# Mutations in a minibinder against a Pseudomonadota thioesterase

The starting design was a 77-residue minibinder laid along a β-strand of its target, a thioesterase from Pseudomonadota. All structures and binding effects described here were computed, and none were measured.

Target sequence: MTAEAFETARGTVHAWQCDHMGHANLRVYGEFFEQALWHVFQRVGITPSVLRGDAIRMAGVQQNITYRKELLPGDLIFVRSNLVELRERTLKMAHEMVHVESGEICAVCELTTVCLDMQSRKPRAFPPEIAARARQLLKGEAHES

Starting binder sequence: GDDDDIVDSTVYRYRFPVTFPDPNGNPVVYDVVMLEIISRNSNGDLTVTKFFFFFGPDDDDPFDFDFFPLPLFAKVQ

Predicted structure:
């Protein structure tokens, strides 16, 4: 039982991102998962302007990445993401990196983030509008109209 | 099942400062402890798990061990 996944990143593996053995550095996977993270935040209303404001910040608590397949120069990938869990002060998400040509999963990531009060820098409840959007995504709805 | 069993793991511990500006642009420095667990399961899959523990300027004791902030890696580029 999982929320419906949505595409959060897409790209190409470039030769300069690969080592002398022709395999992408693990950094490449992390870079795509970071792009995905920003798009998940956008969907729930944790936008760049909100995070530059004076109310909240977000921080990661735990990240798990499982690497299943090597990436080669010229490979095309996309990332699909879903929310896993919303708690009072934390949001957990999952990302899957998919090789476009074969449909194989190259890597998976789980990330737990915490909402922080900007002034105290301690955990706080999510703003109500963000919590509401996260709950809608957890119910499997792709977009809130 | 058996495919998810951990068959090998190594733990690394790092400590480093991270600076994050407040809304006025003033730097705020956190002292970060990161545990990095590199493990391999019975399928040969490599998993890298990172835990982040942050200690602010006034923090004499670690707060809530279950939830420690990670600075958001928002780069102004």
């Amino acid at each position: 039982m999982t929320a419906e996944a949505f595409e959060t990143a897409r790209g190409t593996v470039h030769a300069w991102q690969c080592d002398h053995m022709g395999h992408a550095n693990l950094r490449v996977y992390g870079e795509f998962f970071e792009q995905a993270l920003w798009h998940v935040f956008q969907r729930v209303g944790i936008t760049p302007s909100v995070l530059r404001g004076d109310a909240i910040r977000m921080a990661g608590v735990q990240q798990n990445i499982t690497y299943r397949k090597e990436l080669l120069p010229g490979d095309l990938i996309f990332v699909r993401s879903n929310l896993v869990e919303l708690r009072e002060r934390t949001l957990k998400m999952a990302h899957e990196m998919v090789h476009v040509e074969s449909g194989e999963i190259c890597a998976v990531c789980e990330l737990t983030t915490v909402c922080l009060d900007m002034q105290s820098r301690k955990p706080r409840a999510f703003p109500p509008e963000i919590a509401a959007r996260a709950r809608q995504l957890l119910k499997g709805e792709a977009h809130e109209s | 099942g058996d495919d998810d069993d951990i068959v090998d793991s190594t733990v690394y511990r790092y400590r480093f400062p991270v600076t994050f500006p407040d809304p006025n642009g003033n730097p705020v420095v956190y002292d970060v402890v990161m545990l990095e667990i590199i493990s391999r399961n019975s399928n040969g899959d490599l998993t890298v798990t990172k835990f982040f523990f942050f200690f602010g300027p006034d923090d004499d004791d670690p707060f809530d061990f279950d939830f420690f902030p990670l600075p958001l890696f928002a780069k102004v580029q």

In the binder's third strand, Leu46, Val48, Lys50 and Phe52 formed backbone hydrogen bonds with target Tyr67, Ile65, Gln63 and Val61, respectively, in an antiparallel pairing. Val28 and Tyr30, in its second strand, rested against target Arg121. A script chose the binder mutations, and each candidate was built on and compared with the running best.

## Candidate 1: Pro23→Asp, Val48→Tyr, Phe51→Tyr, Leu70→Gln

Loop residue Pro23 grazed target Met118. In the pairing strand, Val48 lay against target Tyr67 and Phe51 against target Gln62, while loop residue Leu70 made a backbone hydrogen bond with target Gly60. The candidate ranked far lower and was discarded. It had no reliable pose, so the cause is uncertain, although tyrosine may have been too bulky for valine's place.

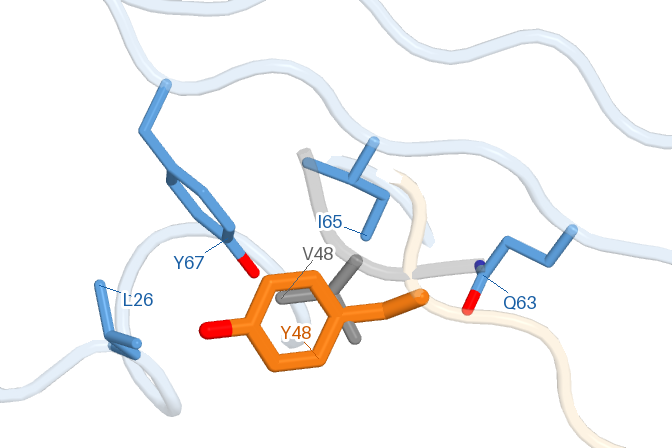
Binder Val48→Tyr with target Leu26, Gln63, Ile65 and Tyr67, showing the old side chain in gray, the new one in orange and target residues in blue. In every panel, a dashed line is a polar contact in that particular model; the text counts only contacts that most of the models share.

## Candidate 2: Pro23→Ala

This mutation removed the proline ring that brushed target Met118. Predicted binding was essentially unchanged, and the starting design stayed. The pose shifted, leaving Ala23 lightly touching target Met118, Gln119 and Arg121 and taking binder Pro69 off target Leu116. The ring appeared dispensable.

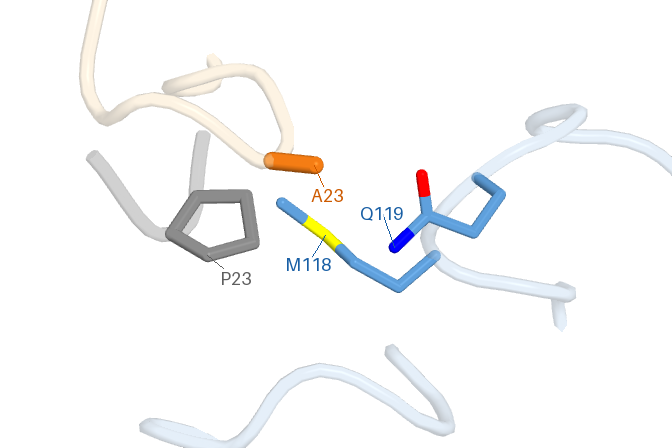
Binder Pro23→Ala with target Met118 and Gln119, the old binder superposed on the new pose.

## Candidate 3: Phe20→Glu, Asp22→Glu, Val48→Phe, Phe51→His

Phe20 and Asp22, in the first strand, had no stable target contact, whereas Val48 and Phe51 met target Tyr67 and Gln62. The calculation disfavored this set, and it was dropped. No pose could be assigned with confidence. Like candidate 1, it put an aromatic ring at position 48 and a more polar one at 51, but neither mutation was isolated.

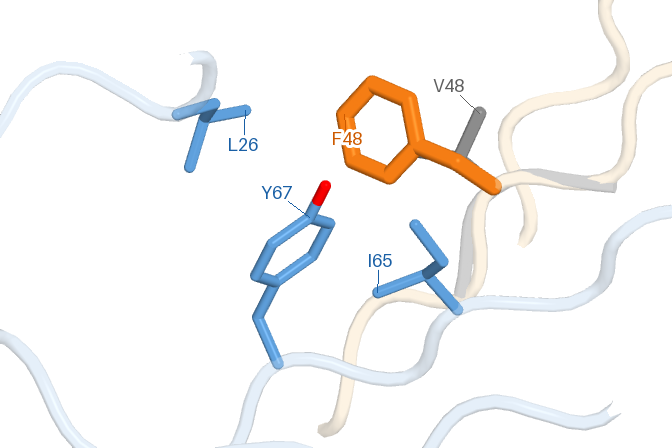
Binder Val48→Phe with target Leu26, Ile65 and Tyr67.

## Candidate 4: Thr47→Asn, Gly56→Asp

Thr47, in the pairing strand, hydrogen-bonded to target Thr66, and loop residue Gly56 had no lasting contact. Predicted binding improved, making this the running best. Asn47 kept the bond to target Thr66, Asp56 found no steady partner, and binder Asp45 gained contact with target Arg68. The longer amide may suit this polar surface, or aspartate may restrain the loop; their contributions could not be separated.

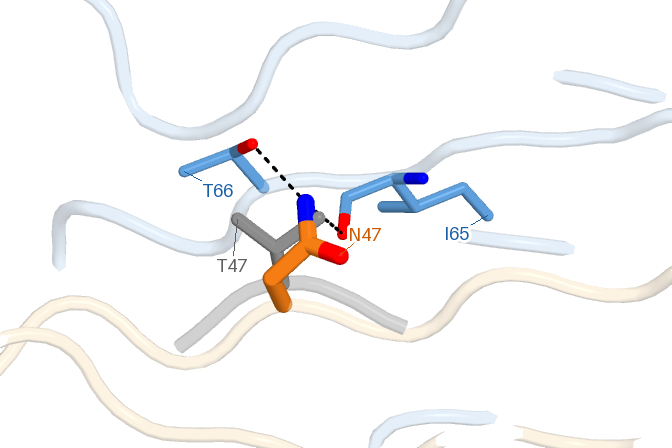
Binder Thr47→Asn with target Ile65 and Thr66.

## Candidate 5: Thr49→Asn

Thr49, in the middle of the pairing strand, lay against target Asn64 and hydrogen-bonded to it. Predicted affinity increased, and the mutation was carried forward. Asn49 still touched target Asn64 but now bonded to target Gln62, while binder Asn47 took up a bond to target Asn64. Binder Phe65 also settled against target Val61 and Val114. Amides both donate and accept hydrogen bonds, which probably let the neighboring asparagines engage more of the target's polar row.

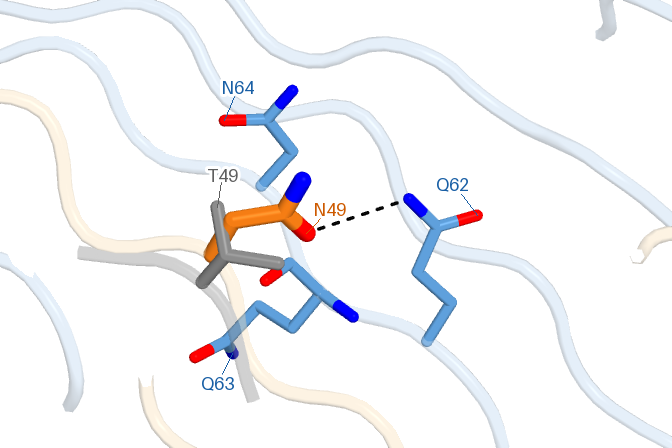
Binder Thr49→Asn with target Gln62, Gln63 and Asn64.

## Candidate 6: Phe52→Met

The Phe52 ring covered target Gly60 and Val61, and its backbone paired with the latter. The candidate was predicted to bind far worse and was rejected. Met52 kept the backbone pairing but lost the packing. The pose shifted, and binder Pro21 and Pro23 lost their contacts with target Arg57 and Asp54, respectively. Glycine leaves a flat patch on a strand, which a ring probably covers better than a flexible chain.

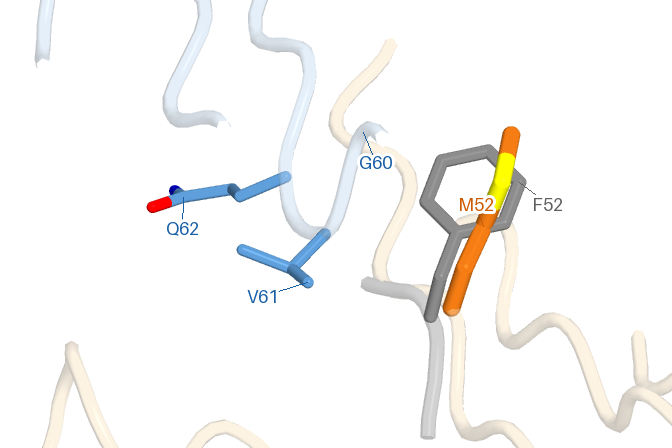
Binder Phe52→Met with target Gly60, Val61 and Gln62.

## Candidate 7: Phe67→Tyr

Loop residue Phe67 sat against target Val61 and Thr112. Adding a hydroxyl left predicted binding about the same, and the mutation was not retained at this step. Tyr67 touched target Thr112 but no longer Val61, suggesting that the latter contact mattered little.

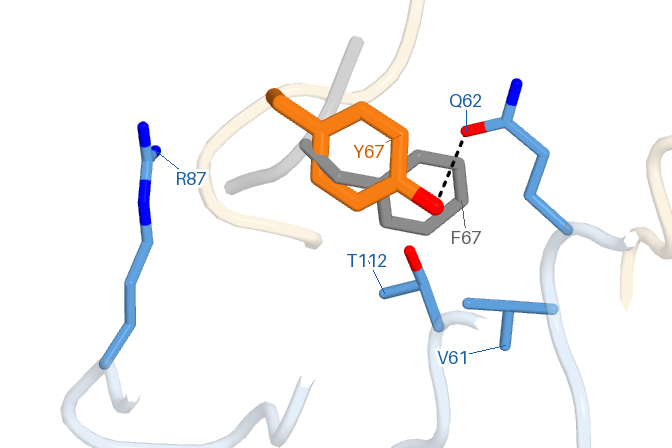
Binder Phe67→Tyr with target Val61, Gln62, Arg87 and Thr112.

## Candidate 8: Phe20→Gln, Asp22→Thr, Pro23→Thr, Phe52→Trp

Phe20 now lay against target Arg57, Met58 and Leu116, with Asp22 grazing target Arg57 and Met118. Pro23 met target Asp54, and Phe52 covered target Gly60 and Val61. The candidate ranked about level with the running best, which stayed.

Gln20 touched target Arg57 and Met118, Thr22 remained peripheral, and Thr23 hydrogen-bonded to target Asp54. Trp52 spread across target Gly60 through Gln63, consistent with a preference for a ring there, although gains and losses may have canceled.

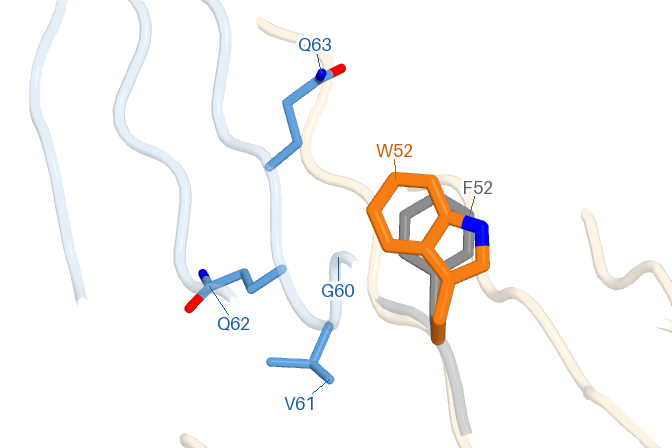
Binder Phe52→Trp with target Gly60, Val61, Gln62 and Gln63.

## Candidate 9: Pro21→Tyr, Phe54→Tyr, Phe65→Ala, Phe67→Tyr

The Pro21 backbone bonded to target Arg57, and Phe54, in the third strand, rested on target Ala59 and Val61. In the following loop, Phe65 contacted target Val61, Val114 and Pro123, and Phe67 met target Val61 and Thr112. The calculation favored this candidate, and all four mutations were carried forward.

Tyr21 preserved the backbone bond. Tyr54 extended its packing to target Gly60 and hydrogen-bonded to that residue's backbone. Ala65 lost contact, and binder Tyr67 only skimmed target Gln62, Lys92 and Thr112. The new Tyr54 bond is a plausible but unisolated source of the gain; Phe67→Tyr alone had been neutral.

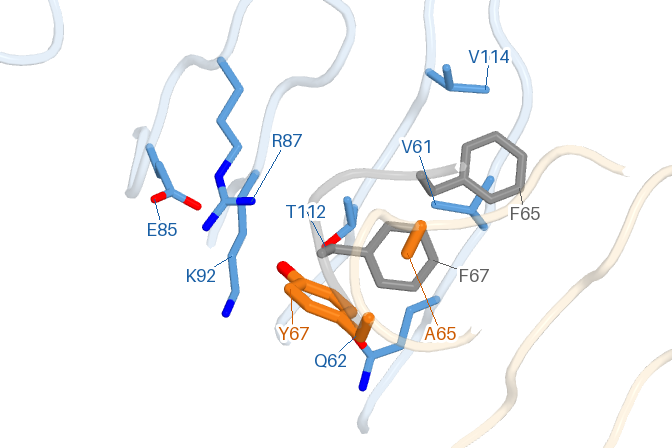
Binder Phe67→Tyr and Phe65→Ala with target residues including Val61, Gln62, Lys92, Thr112 and Val114.

## Candidate 10: Tyr30→His, Tyr54→Asn, Asp59→Gln, Tyr67→Ser

Tyr30 lay against target Leu116 and Arg121 and bonded to the arginine's backbone. Tyr54 covered target Ala59 through Val61, loop residue Asp59 formed a salt bridge with target Lys122, and binder Tyr67 made only glancing contacts. Predicted affinity decreased sharply, so the running best stood.

The pose shifted, His30 only grazed target Arg121, and the other new residues had no stable contacts. Binder Phe20 left target Arg57, Ala59 and Leu116 for Arg121. Removing large rings and a charge pair together probably undermined this part of the interface.

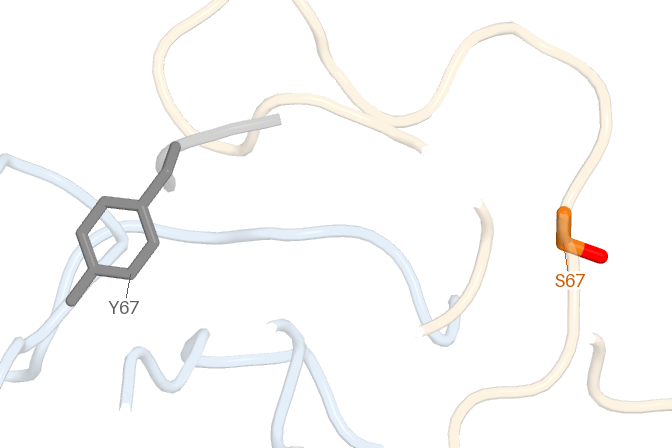
Binder Tyr67→Ser, the old binder superposed on the new pose, with no target residue near enough to draw.

## Candidate 11: Pro23→Ala

In the running best, Pro23 rested on target Ala55. The calculation showed no preference for either residue, and proline stayed. Ala23 met target Gly53 and Asp54 instead, apparently exchanging one small loop contact for another of similar value.

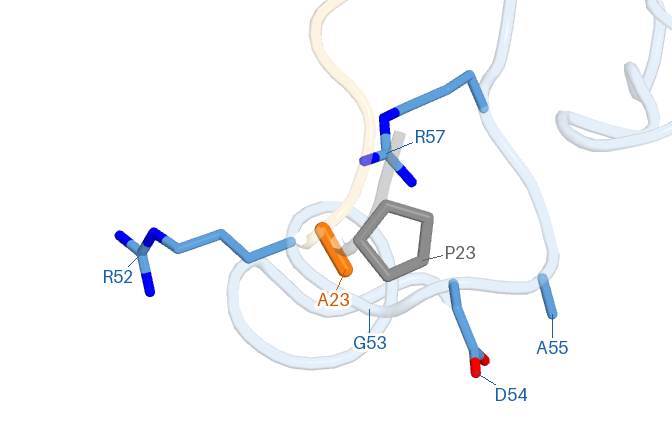
Binder Pro23→Ala with target Arg52, Gly53, Asp54, Ala55 and Arg57.

## Candidate 12: Pro23→Tyr, Phe52→Ile, Ala65→Leu, Asp66→His

Pro23 touched target Ala55 and Phe52 covered target Gly60 and Val61, while loop residues Ala65 and Asp66 had no regular partners. Predicted binding was reduced, and the set was discarded.

Tyr23 met target Gly53 and Asp54, and Leu65 and His66 stayed unengaged. Ile52 held target Val61 but uncovered Gly60, and binder Tyr30 lost target Leu116. Given the methionine result, losing the ring at position 52 is the likeliest cause, though it was not isolated here.

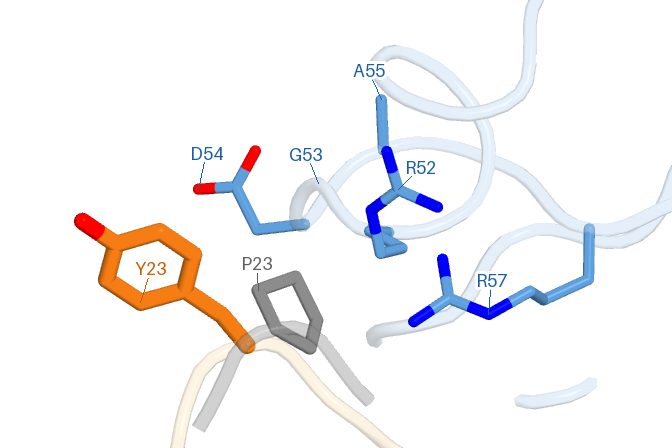
Binder Pro23→Tyr with target Arg52, Gly53, Asp54, Ala55 and Arg57.

## Candidate 13: Leu46→Phe, Val48→Ile, Phe51→Pro, Ala65→Val

Leu46 and Val48 paired with the target strand and leaned on its Tyr67. Phe51 lay against target Gln62, and Ala65 had no steady contact. This combination ranked much lower and was not kept.

Phe46 and Ile48 preserved their predecessors' contacts, and Val65 gained none. Pro51 only brushed target Val61 and Gln62, while binder Phe20 and Pro23 lost packing. Proline lacks a backbone NH and fits poorly within β-strands, making it the leading suspect among these mutations.

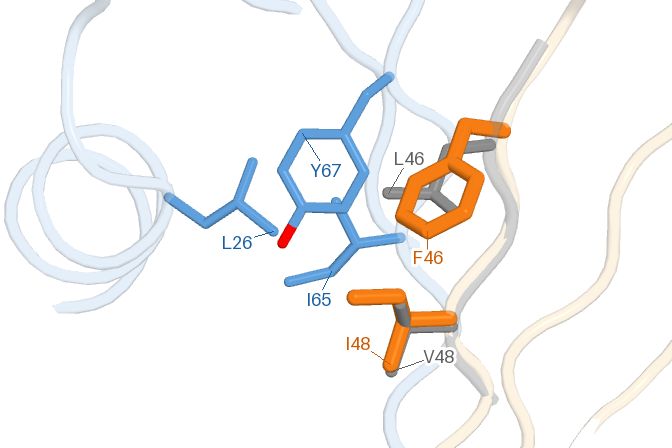
Binder Val48→Ile and Leu46→Phe with target Leu26, Ile65 and Tyr67.

## Candidate 14: Phe55→Lys, Phe68→Asp

Neither Phe55, in the third strand, nor loop residue Phe68 consistently touched the target. Predicted binding was about unchanged, and the running best remained. Lys55 and Asp68 were also unengaged, which probably explains why charges were tolerated there.

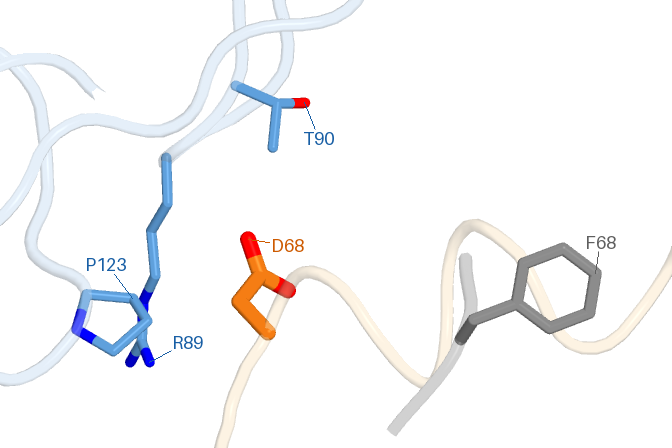
Binder Phe68→Asp with target Arg89, Thr90 and Pro123, the old binder superposed on the new pose.

## Candidate 15: Pro23→Ala, Lys50→Ile

Pro23 sat against target Ala55, and the Lys50 backbone paired with target Gln63. The candidate was predicted to bind worse and was set aside.

Ala23 again met target Gly53 and Asp54, and Ile50 kept the pairing. Binder Asp45 gained a salt bridge with target Arg68, but binder Asn47 lost its bond to the backbone of target Ile65. Because Pro23→Ala alone was neutral on the same design, Lys50→Ile appears responsible. Its branched side chain may have disturbed the strand's fit.

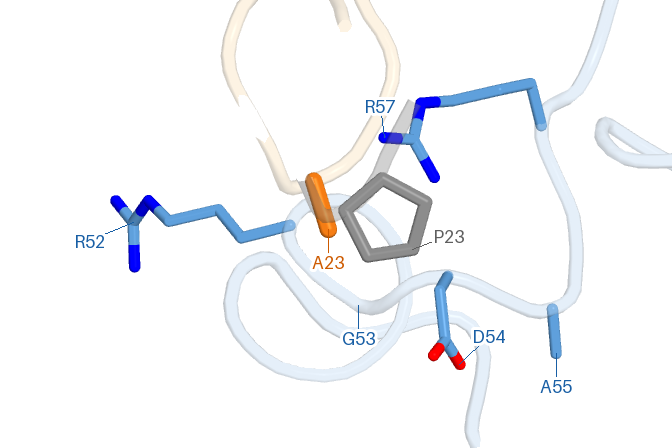
Binder Pro23→Ala with target Arg52, Gly53, Asp54, Ala55 and Arg57.

## Candidate 16: Asp22→Ile, Tyr30→Phe

Asp22 touched target Met118, and Tyr30 lay against target Leu116 and Arg121, bonding to the latter's backbone. The ranking hardly moved, and neither mutation was adopted. Ile22 contacted target Asp54 and Met118, while binder Phe20 and Pro23 lost some packing. Phe30 kept the ring contacts without the hydrogen bond, suggesting that the ring mattered more than the hydroxyl.

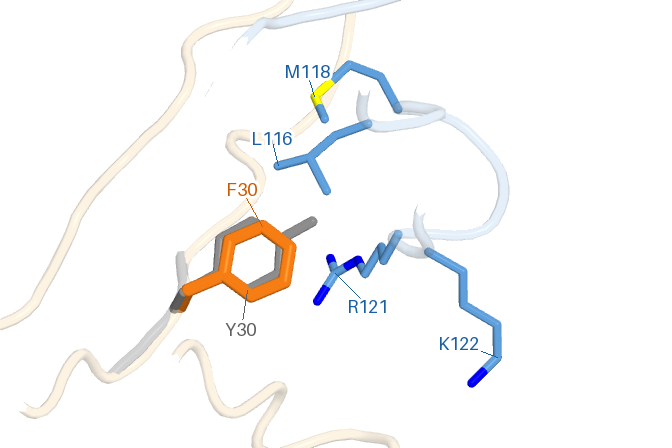
Binder Tyr30→Phe with target Leu116, Met118, Arg121 and Lys122.

## Candidate 17: Phe51→Trp, Leu70→Pro

Phe51 rested on target Gln62, and Leu70 no longer had a stable contact. Predicted affinity stayed about level, leaving the running best in place. Trp51 still met target Gln62 and Pro70 stayed unengaged, though binder Phe20 lost target Ala59 and Met118. Position 51 apparently had room for a larger ring.

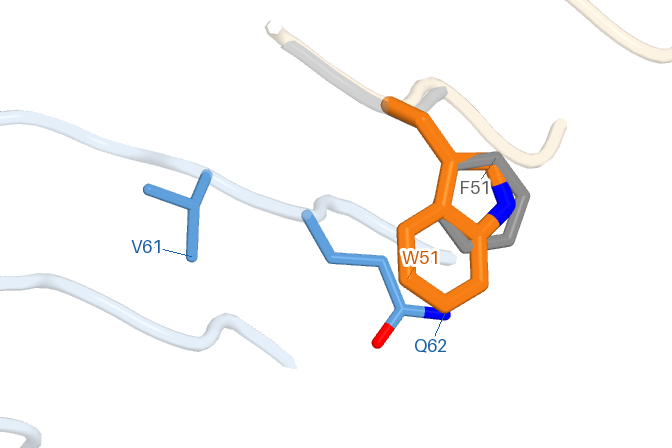
Binder Phe51→Trp with target Val61 and Gln62.

## The final design

Candidate 9 was the best overall, ranking far higher than the start with a confidently predicted interface. It carried Pro21→Tyr, Thr47→Asn, Thr49→Asn, Phe54→Tyr, Gly56→Asp, Phe65→Ala and Phe67→Tyr.

Final binder sequence: GDDDDIVDSTVYRYRFPVTFYDPNGNPVVYDVVMLEIISRNSNGDLNVNKFFFYFDPDDDDPFDADYFPLPLFAKVQ

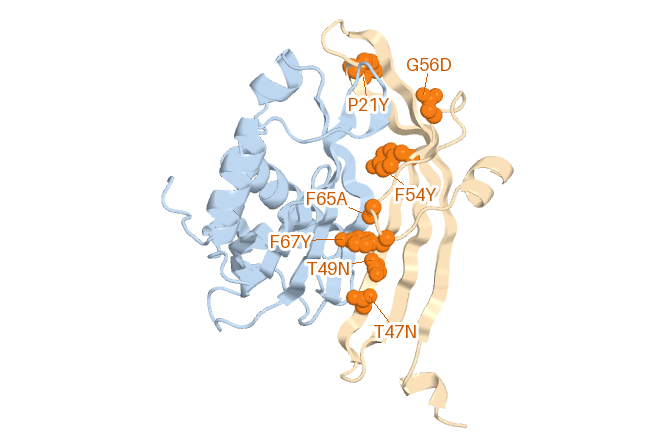
The final complex, with the target in pale blue, the binder in pale orange and side chains that differ from the start as orange spheres.

## What the predictions favor

The predictions favor an intact binder strand, positions 46 to 52, paired with target Val61 through Tyr67. Asparagine at 49, and probably at 47, suits the polar row of target Gln62, Asn64 and Thr66. Position 52 appears to need an aromatic ring over target Gly60 and Val61, and Tyr54 adds both packing and a hydrogen bond there.

Beside the strand, the best model places binder Phe20, Tyr30 and Phe63 around target Leu116 and pairs binder Asp59 with target Lys122, although their individual contributions were not established. Binder positions 22, 23, 55, 68 and 70 appear tolerant.

The calculation most clearly disfavors methionine at 52 and isoleucine at 50. Grouped mutations also argue, less firmly, against isoleucine at 52, aromatic residues at 48, proline at 51, and giving up the rings at 30 and 54 together with the charge at 59.